Side-chain swaps in a minibinder against a Streptomyces sugar kinase

The starting design is a 71-residue minibinder with two helices joined by an aspartate-rich loop. Its first helix makes most of the contact with the target, a Streptomyces sugar kinase, possibly just one domain of it. All structures and binding effects here are model predictions, not experimental findings.

Target sequence: MALLIGIPAGYLAISAEQSRSSGRDKEAESSVTGLRDSWPSKMKRRVFEVPIPARSREVAYFETSNWKSSRLYVRFTTTGAGLDTFLDDIGTSRSELAPGDITVADRDAATVDWTFPAHRDWAGTTHRQDRPRPTRDITVDLTDPAAPRVYVVSTATP

Starting binder sequence: QSLIERIGSVYIHYSLVKRYFELKNADDDDDDDDDGDDANDAAEDAENMKKMNQLKIKLEILMKELAKQLQ

Predicted complex (target, then binder):
Amino acid sequence: MALLIGIPAGYLAISAEQSRSSGRDKEAESSVTGLRDSWPSKMKRRVFEVPIPARSREVAYFETSNWKSSRLYVRFTTTGAGLDTFLDDIGTSRSELAPGDITVADRDAATVDWTFPAHRDWAGTTHRQDRPRPTRDITVDLTDPAAPRVYVVSTATP
Amino acid sequence: QSLIERIGSVYIHYSLVKRYFELKNADDDDDDDDDGDDANDAAEDAENMKKMNQLKIKLEILMKELAKQLQ
């Protein structure tokens, strides 16, 4: 049975891709209907690389997966300095946030019932990394710069 | 719900928990005495290790089934 453990991720990913249109993805979406109003666990924050700033408020998360990838959805409200710390910790910066850019894809927004009304001051970026590290889609509501609200979708493809 | 999709799903979860321990070991130089609550961290890690072992066994079973279907 040791050889079964040693099958490379690339082999499984190729096989799983052929079956990606299964009802599993649809089932996962239909069985969970919203964010949980709590902090994600330490394990989730480290593996998905979403280091929520200390003293962040209105923290909510949702985790889902299909046969190809896993996603962590996180929303939190922080301070201007907290936002700077968050972006630095994940390897990007305030200057990489493109004004008006809503980087959370429509499918992801629908999964967690996020809406992005045009009258708010949005900025966003996507930070890509090599496997197995996650890609983070980051969209920030800067309407109140002293209390930015951050929306993150972290996608891990091991 | 094909066998390949089940294997992929289990593999994803196993890989994420395994990566957690890889990251934890990389940071393990002297930050495990920074917590004020070592018992809670140890219990959480034990639960995650148990989960990793259960996923490993489940993956082994599913891979054996796949091998039978490919015969």

The binder's Ile12 rests on the target's Lys68, Ser69 and Pro158, while its Leu16, Val17 and Tyr20 cover a target helix bearing Met43, Arg46 and Val47. This is the initial working design, against which variants are compared until one replaces it.

The first variant carries p.Ser9Leu in the first helix, where serine only grazes the target's Trp67. Its predicted association with the target is favored over the working design. The pose shifts, and leucine packs against the target's Tyr11, Ser65, Asn66 and Trp67, probably filling space that serine leaves empty. The swap is kept.

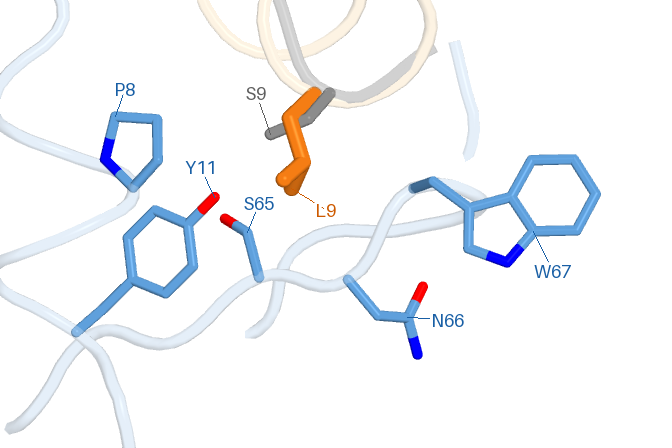
Binder swap p.Ser9Leu, old side chain in gray and new in orange, with the target's Tyr11, Ser65, Asn66 and Trp67 in blue. These views use one predicted model apiece and draw its polar contacts as dashes; the text counts only contacts that most of the models share.

Next come p.Gln54Trp and p.Lys58Arg, at second-helix positions with no steady target contact. Introduce them and the model gives a large decline in binding. Tryptophan just brushes the target's Ile7 and arginine finds no partner, while the binder's Leu23 and Asn48 lose the target's Arg46 and Met43, respectively. The shifted pose may be the cost, though neither swap can be singled out. Both are dropped.

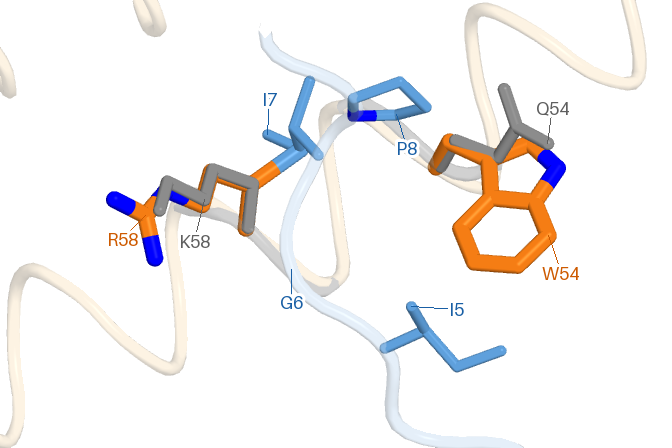
Swaps p.Gln54Trp and p.Lys58Arg near the target's Ile5, Gly6, Ile7 and Pro8.

The pair p.His13Trp and p.Leu16Ala replaces a histidine that hydrogen-bonds to the target's Ser65 and a leucine lying on its Val47 and Phe48. These swaps are predicted to make the binder bind far worse. No reliable pose emerges. Crowding by tryptophan, a hydrophobic gap left by alanine, or both could be responsible, and neither is kept.

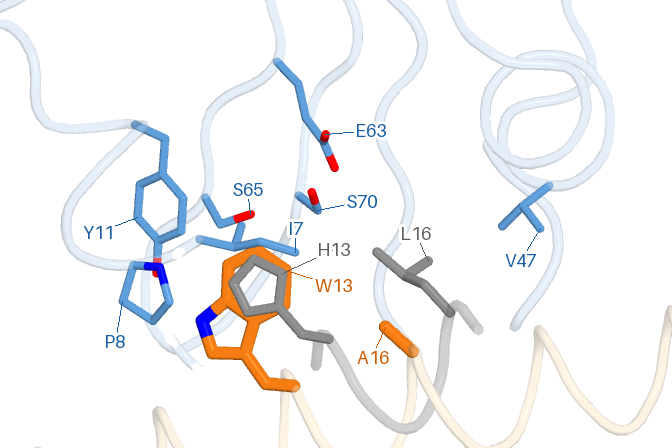
Swaps p.His13Trp and p.Leu16Ala with the target's Val47, Glu63, Ser65 and Ser70.

Another variant combines p.Lys24Arg and p.Leu55Pro. The lysine sits near the target's like-charged Lys42, and the leucine has no lasting target contact. Predicted association is strongly disfavored relative to the working design. The model cannot place this binder with confidence. Proline may break the second helix, but its effect is not separated from arginine's. Both are discarded.

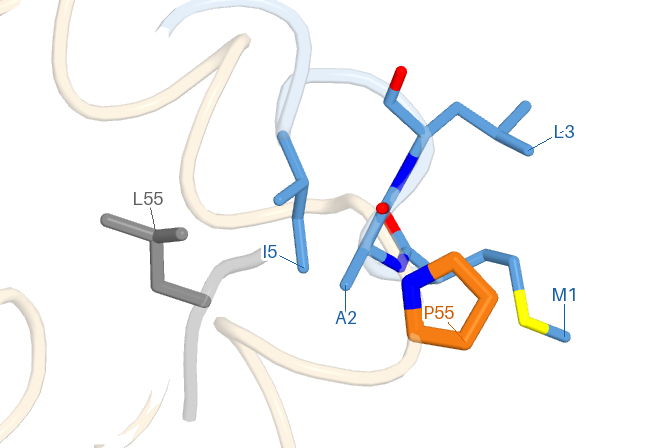
Swap p.Leu55Pro near the target's Met1, Ala2, Leu3 and Ile5.

On its own, p.Gln54Glu adds a negative charge where glutamine holds no steady contact. Introduce it and the result is a decline in predicted binding. The pose moves, but glutamate also stays clear of the target, so the contacts offer no explanation. Gln54 stays.

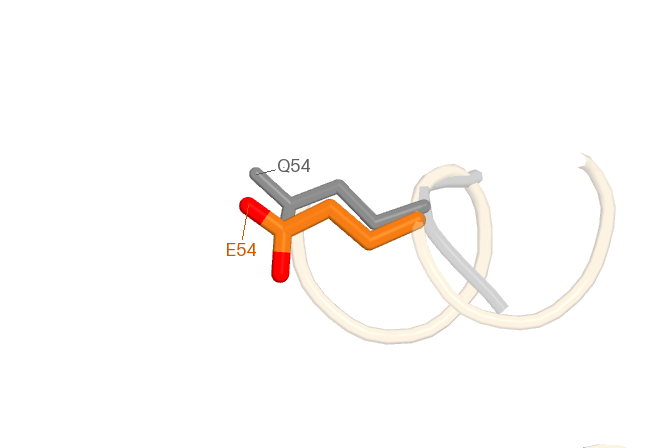
Swap p.Gln54Glu, with no target residue close enough to draw.

In the loop, p.Asp27Tyr replaces an aspartate that forms a salt bridge with the target's Arg46. The swap is expected to make the binder bind much worse. Tyrosine finds no stable partner, and the binder's Tyr20 packing and Leu23 backbone hydrogen bond to Arg46 disappear too. The charge pair probably steadies this end of the interface in the current pose, and Asp27 is retained.

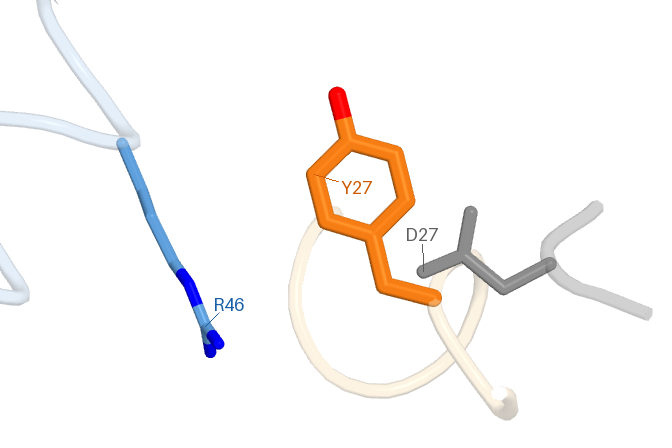
Swap p.Asp27Tyr beside the target's Arg46.

The swap p.Arg19Tyr removes an arginine that packs on the target's Pro132, close to its positively charged Arg133. Modelled association is disfavored relative to the working design. Tyrosine keeps Pro132 and reaches the target's Val47, but the binder's Glu5 leaves the target's Trp67 and its Leu16 leaves Phe48. Relieving a charge repulsion apparently fails to pay for the displaced helix, so Arg19 stays.

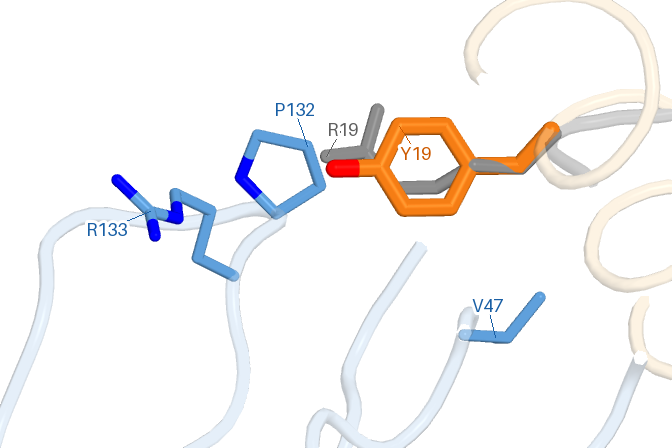
Swap p.Arg19Tyr with the target's Val47, Pro132 and Arg133.

Next, p.Gly8Leu alters a glycine in faint contact with the target's Trp67, and p.Lys58Met a lysine with no steady partner. Together they bring a steep decline in computed binding. Leucine does pack on Trp67 and methionine stays free, but the binder's Leu23 loses both its packing and its hydrogen bond to the target's Arg46. Added bulk may tilt the helix, although the pairing leaves the cause open. Neither is kept.

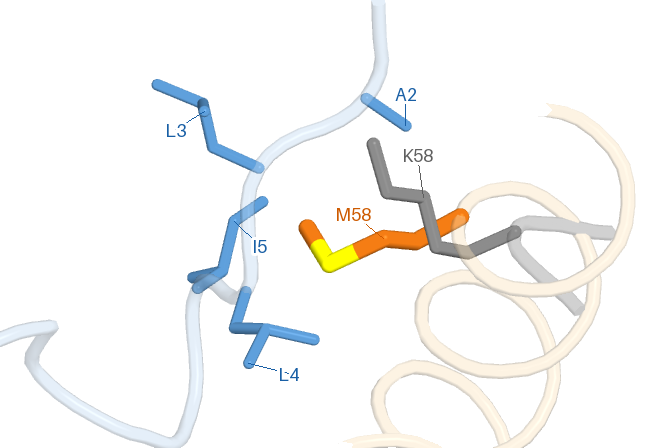
Swap p.Lys58Met near the target's Ala2, Leu3, Leu4 and Ile5.

With p.Ile12Val, a methyl group is trimmed from a side chain lying on the target's Trp67, Lys68, Ser69 and Pro158. This is predicted to make the binder bind better. Valine trades Trp67 for the target's Ser70, while the binder's Ile4 gains Trp67 and its Tyr11 gains Pro158. The smaller residue probably lets the helix seat more snugly. It joins Leu9 in the working design.

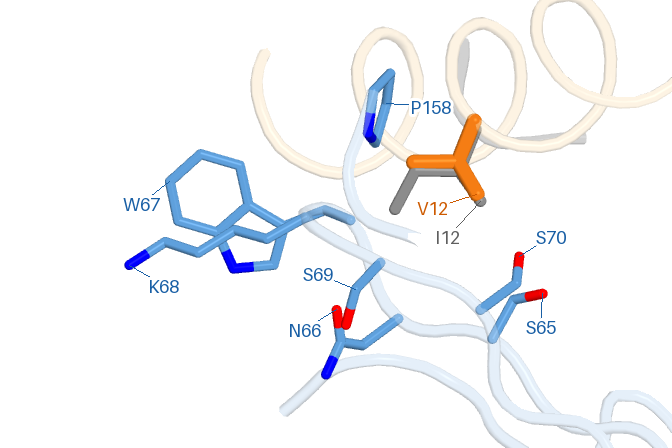
Swap p.Ile12Val with the target's Trp67, Lys68, Ser69, Ser70 and Pro158.

The swap p.Tyr20Arg replaces a ring resting on the target's Met43, Arg46 and Val47. Predicted association is heavily disfavored against the working design. Arginine keeps Met43 and Val47 and forms a salt bridge with the target's Glu63, but approaches its like-charged Lys44. The binder's Ile4, Leu16 and Val17 also lose packing. The ring seems to suit this greasy, positively bordered patch better than a cation does, and Tyr20 stays.

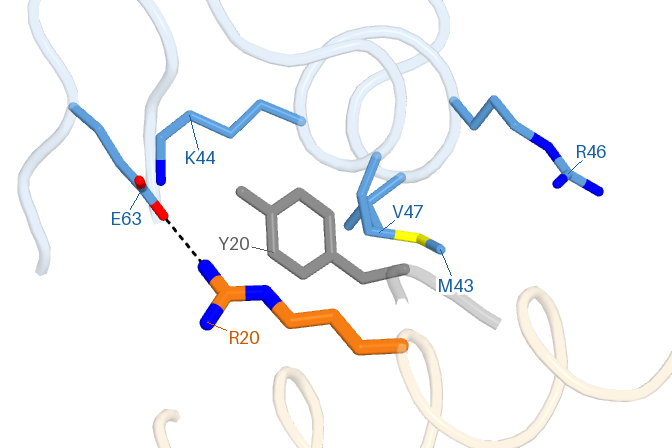
Swap p.Tyr20Arg with the target's Met43, Lys44, Arg46, Val47 and Glu63.

Acidic residues arrive with p.Leu9Glu and p.Asn48Asp. The leucine now rests on the target's Ser65 and Asn66, and the asparagine on its Met43. Introduce both and modelled binding falls sharply. Glutamate touches Asn66 and Trp67 and aspartate keeps Met43, but the binder's Ile4 and Glu5 come off Trp67 and its Tyr11 off the target's Pro158. Burying charge without a partner could be costly at either site. Both are dropped.

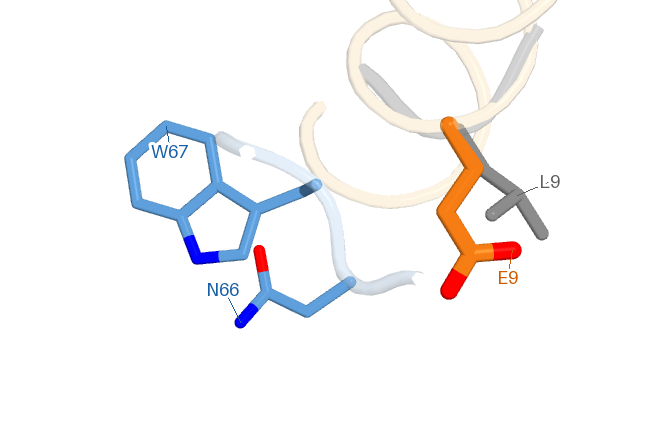
Swap p.Leu9Glu beside the target's Asn66 and Trp67.

Back in the loop, p.Asp34Pro and p.Asp35Leu replace one aspartate that skims the target's Lys42 and another with no steady contact. They are predicted to make the binder bind better. Both new residues pack on the target's Trp39, with proline also reaching Ala54. The binder's Asp33 now rests on the target's Lys42 and forms a salt bridge with Arg45. A stiffer, more hydrophobic loop plausibly docks more readily, though the credit cannot be divided. Both enter the working design.

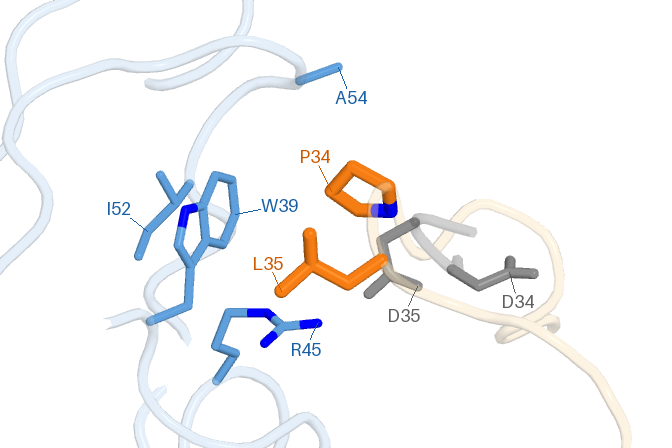
Swaps p.Asp34Pro and p.Asp35Leu with the target's Trp39, Arg45, Ile52 and Ala54.

The swap p.Asn40Gln lengthens a second-helix side chain that has no regular target partner. Predicted association is on par with the working design. Glutamine also makes no steady contact, and the binder's Tyr11 slips off the target's Pro158 at no evident cost. The swap is not adopted.

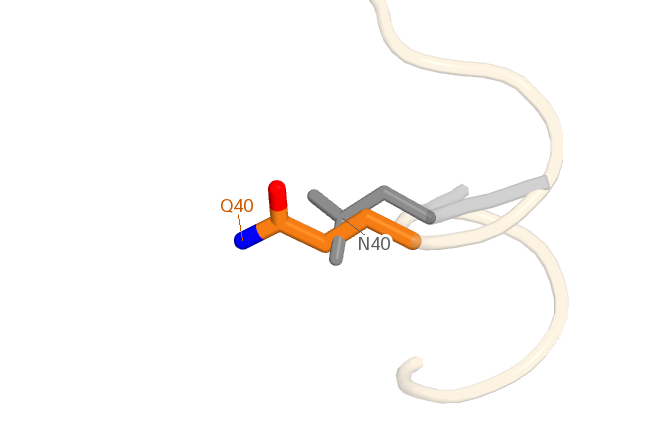
Swap p.Asn40Gln, with no target residue in drawing range.

Next, p.Asp28Gly strips the side chain from a loop residue without lasting target contact. Introduce it and computed binding is essentially unchanged. Glycine stays unengaged. The binder's Leu23 hydrogen bond and Asp27 salt bridge to the target's Arg46, absent from the working design by now, return, while its Tyr11 and Val12 lose the target's Pro158 and Ser70. These changes may cancel, and Asp28 stays.

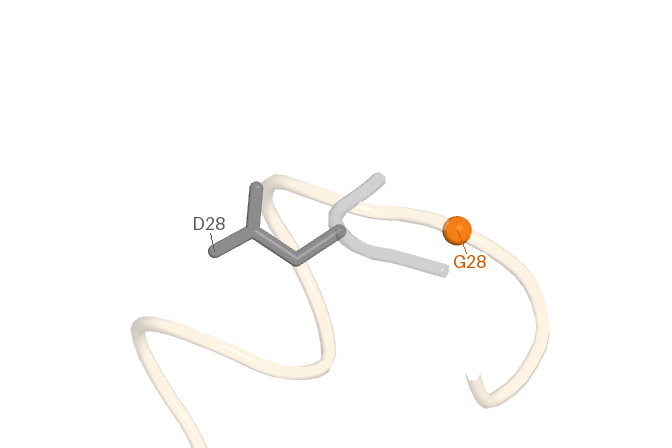
Swap p.Asp28Gly, with no target residue near enough to show.

At the start of the second helix, p.Asp38Pro replaces another aspartate with no steady partner. The binder is expected to bind about the same. Proline does not engage the target either, and is probably tolerated because a helix's first turn accommodates it. It is not carried forward.

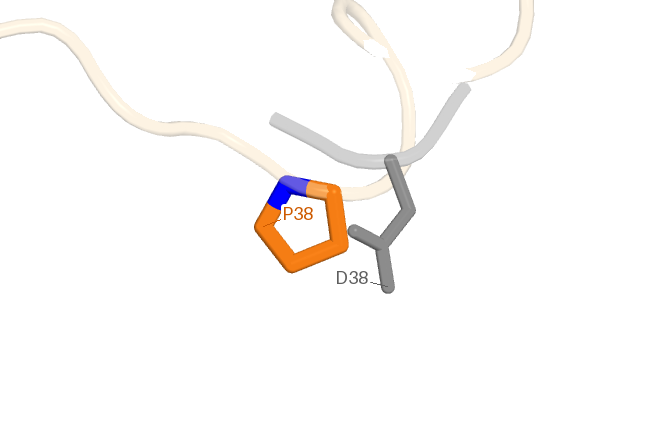
Swap p.Asp38Pro, with no target residue close by.

The pair p.Val10Met and p.Leu55Trp enlarges a residue in each helix, neither in steady contact with the target. Modelled association is disfavored relative to the working design. The new side chains gain no contact, and the binder's Tyr11 and Val12 lose the target's Pro158 and Ser70. Those same losses accompanied the neutral p.Asp28Gly, so they explain little by themselves. Both swaps are dropped.

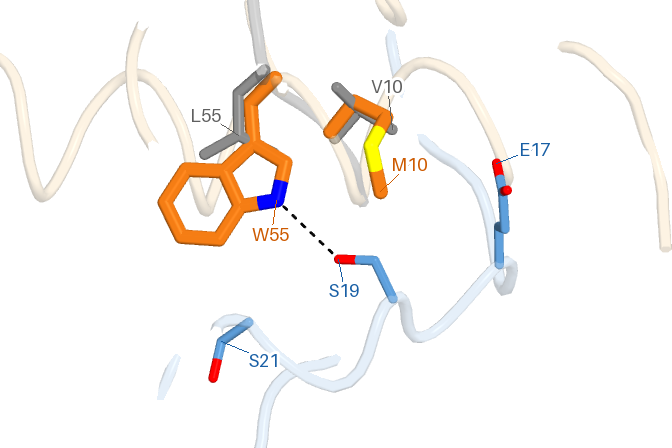
Swaps p.Val10Met and p.Leu55Trp near the target's Glu17, Ser19 and Ser21.

Another variant pairs p.Arg19Tyr with p.Asp28Trp. The arginine still lies on the target's Pro132 near Arg133, and the aspartate is unengaged. Introduce them and predicted binding drops steeply. Tyrosine now touches the target's Val47 without Pro132, and tryptophan finds no partner. The binder's Leu16 gains the target's Pro158, while its Tyr11 and Val12 again lose Pro158 and Ser70. The result fits the earlier setback with tyrosine, though tryptophan may contribute. Neither is kept.

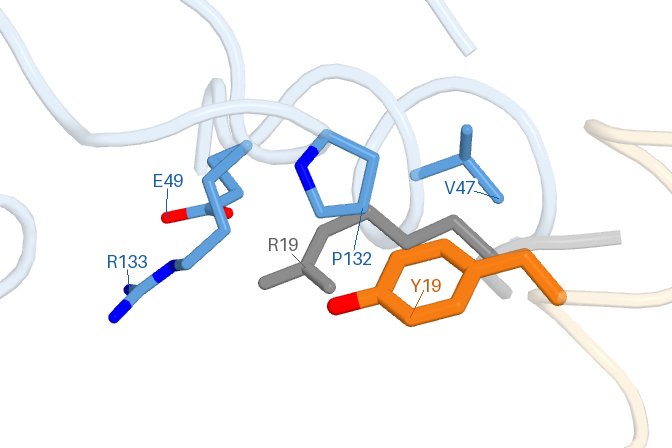
Swap p.Arg19Tyr with the target's Val47, Glu49, Pro132 and Arg133.

The best design overall carries p.Ser9Leu, p.Ile12Val, p.Asp34Pro and p.Asp35Leu. It is predicted to bind far better than the start, with a confidently modelled interface.

Final binder sequence: QSLIERIGLVYVHYSLVKRYFELKNADDDDDDDPLGDDANDAAEDAENMKKMNQLKIKLEILMKELAKQLQ

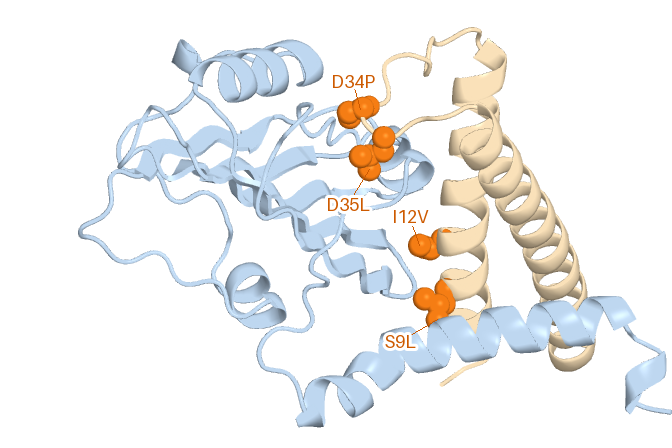
The final complex, target in pale blue and binder in pale orange, with changed side chains as orange spheres.

For this target, the predictions favor a first helix with closely fitted hydrophobic side chains. That means leucine at binder position 9 against the target's Ser65 and Asn66, and a compact valine at 12 against its Lys68, Ser69, Ser70 and Pro158. The binder's Leu16, Val17 and aromatic Tyr20 cover the target's patch of Met43, Arg46, Val47 and Phe48. At binder position 19, arginine is preferred to tyrosine despite the nearby positive charge.

In the loop, the predictions favor the binder's Pro34 and Leu35 together on the target's Trp39. Acidic residues complement the basic surface alongside, with the binder's Asp33 pairing with the target's Arg45 and its Asp41 with Lys42. The binder's Asp27 is worth keeping over tyrosine, although its salt bridge is absent from the final pose.

The predictions discourage arginine at binder position 20 and glutamate at 54. Less certainly, because these swaps came in pairs, they argue against charge at 9, bulk at 8 or 13, alanine at 16, proline within the second helix, and large residues at positions that make no steady target contact.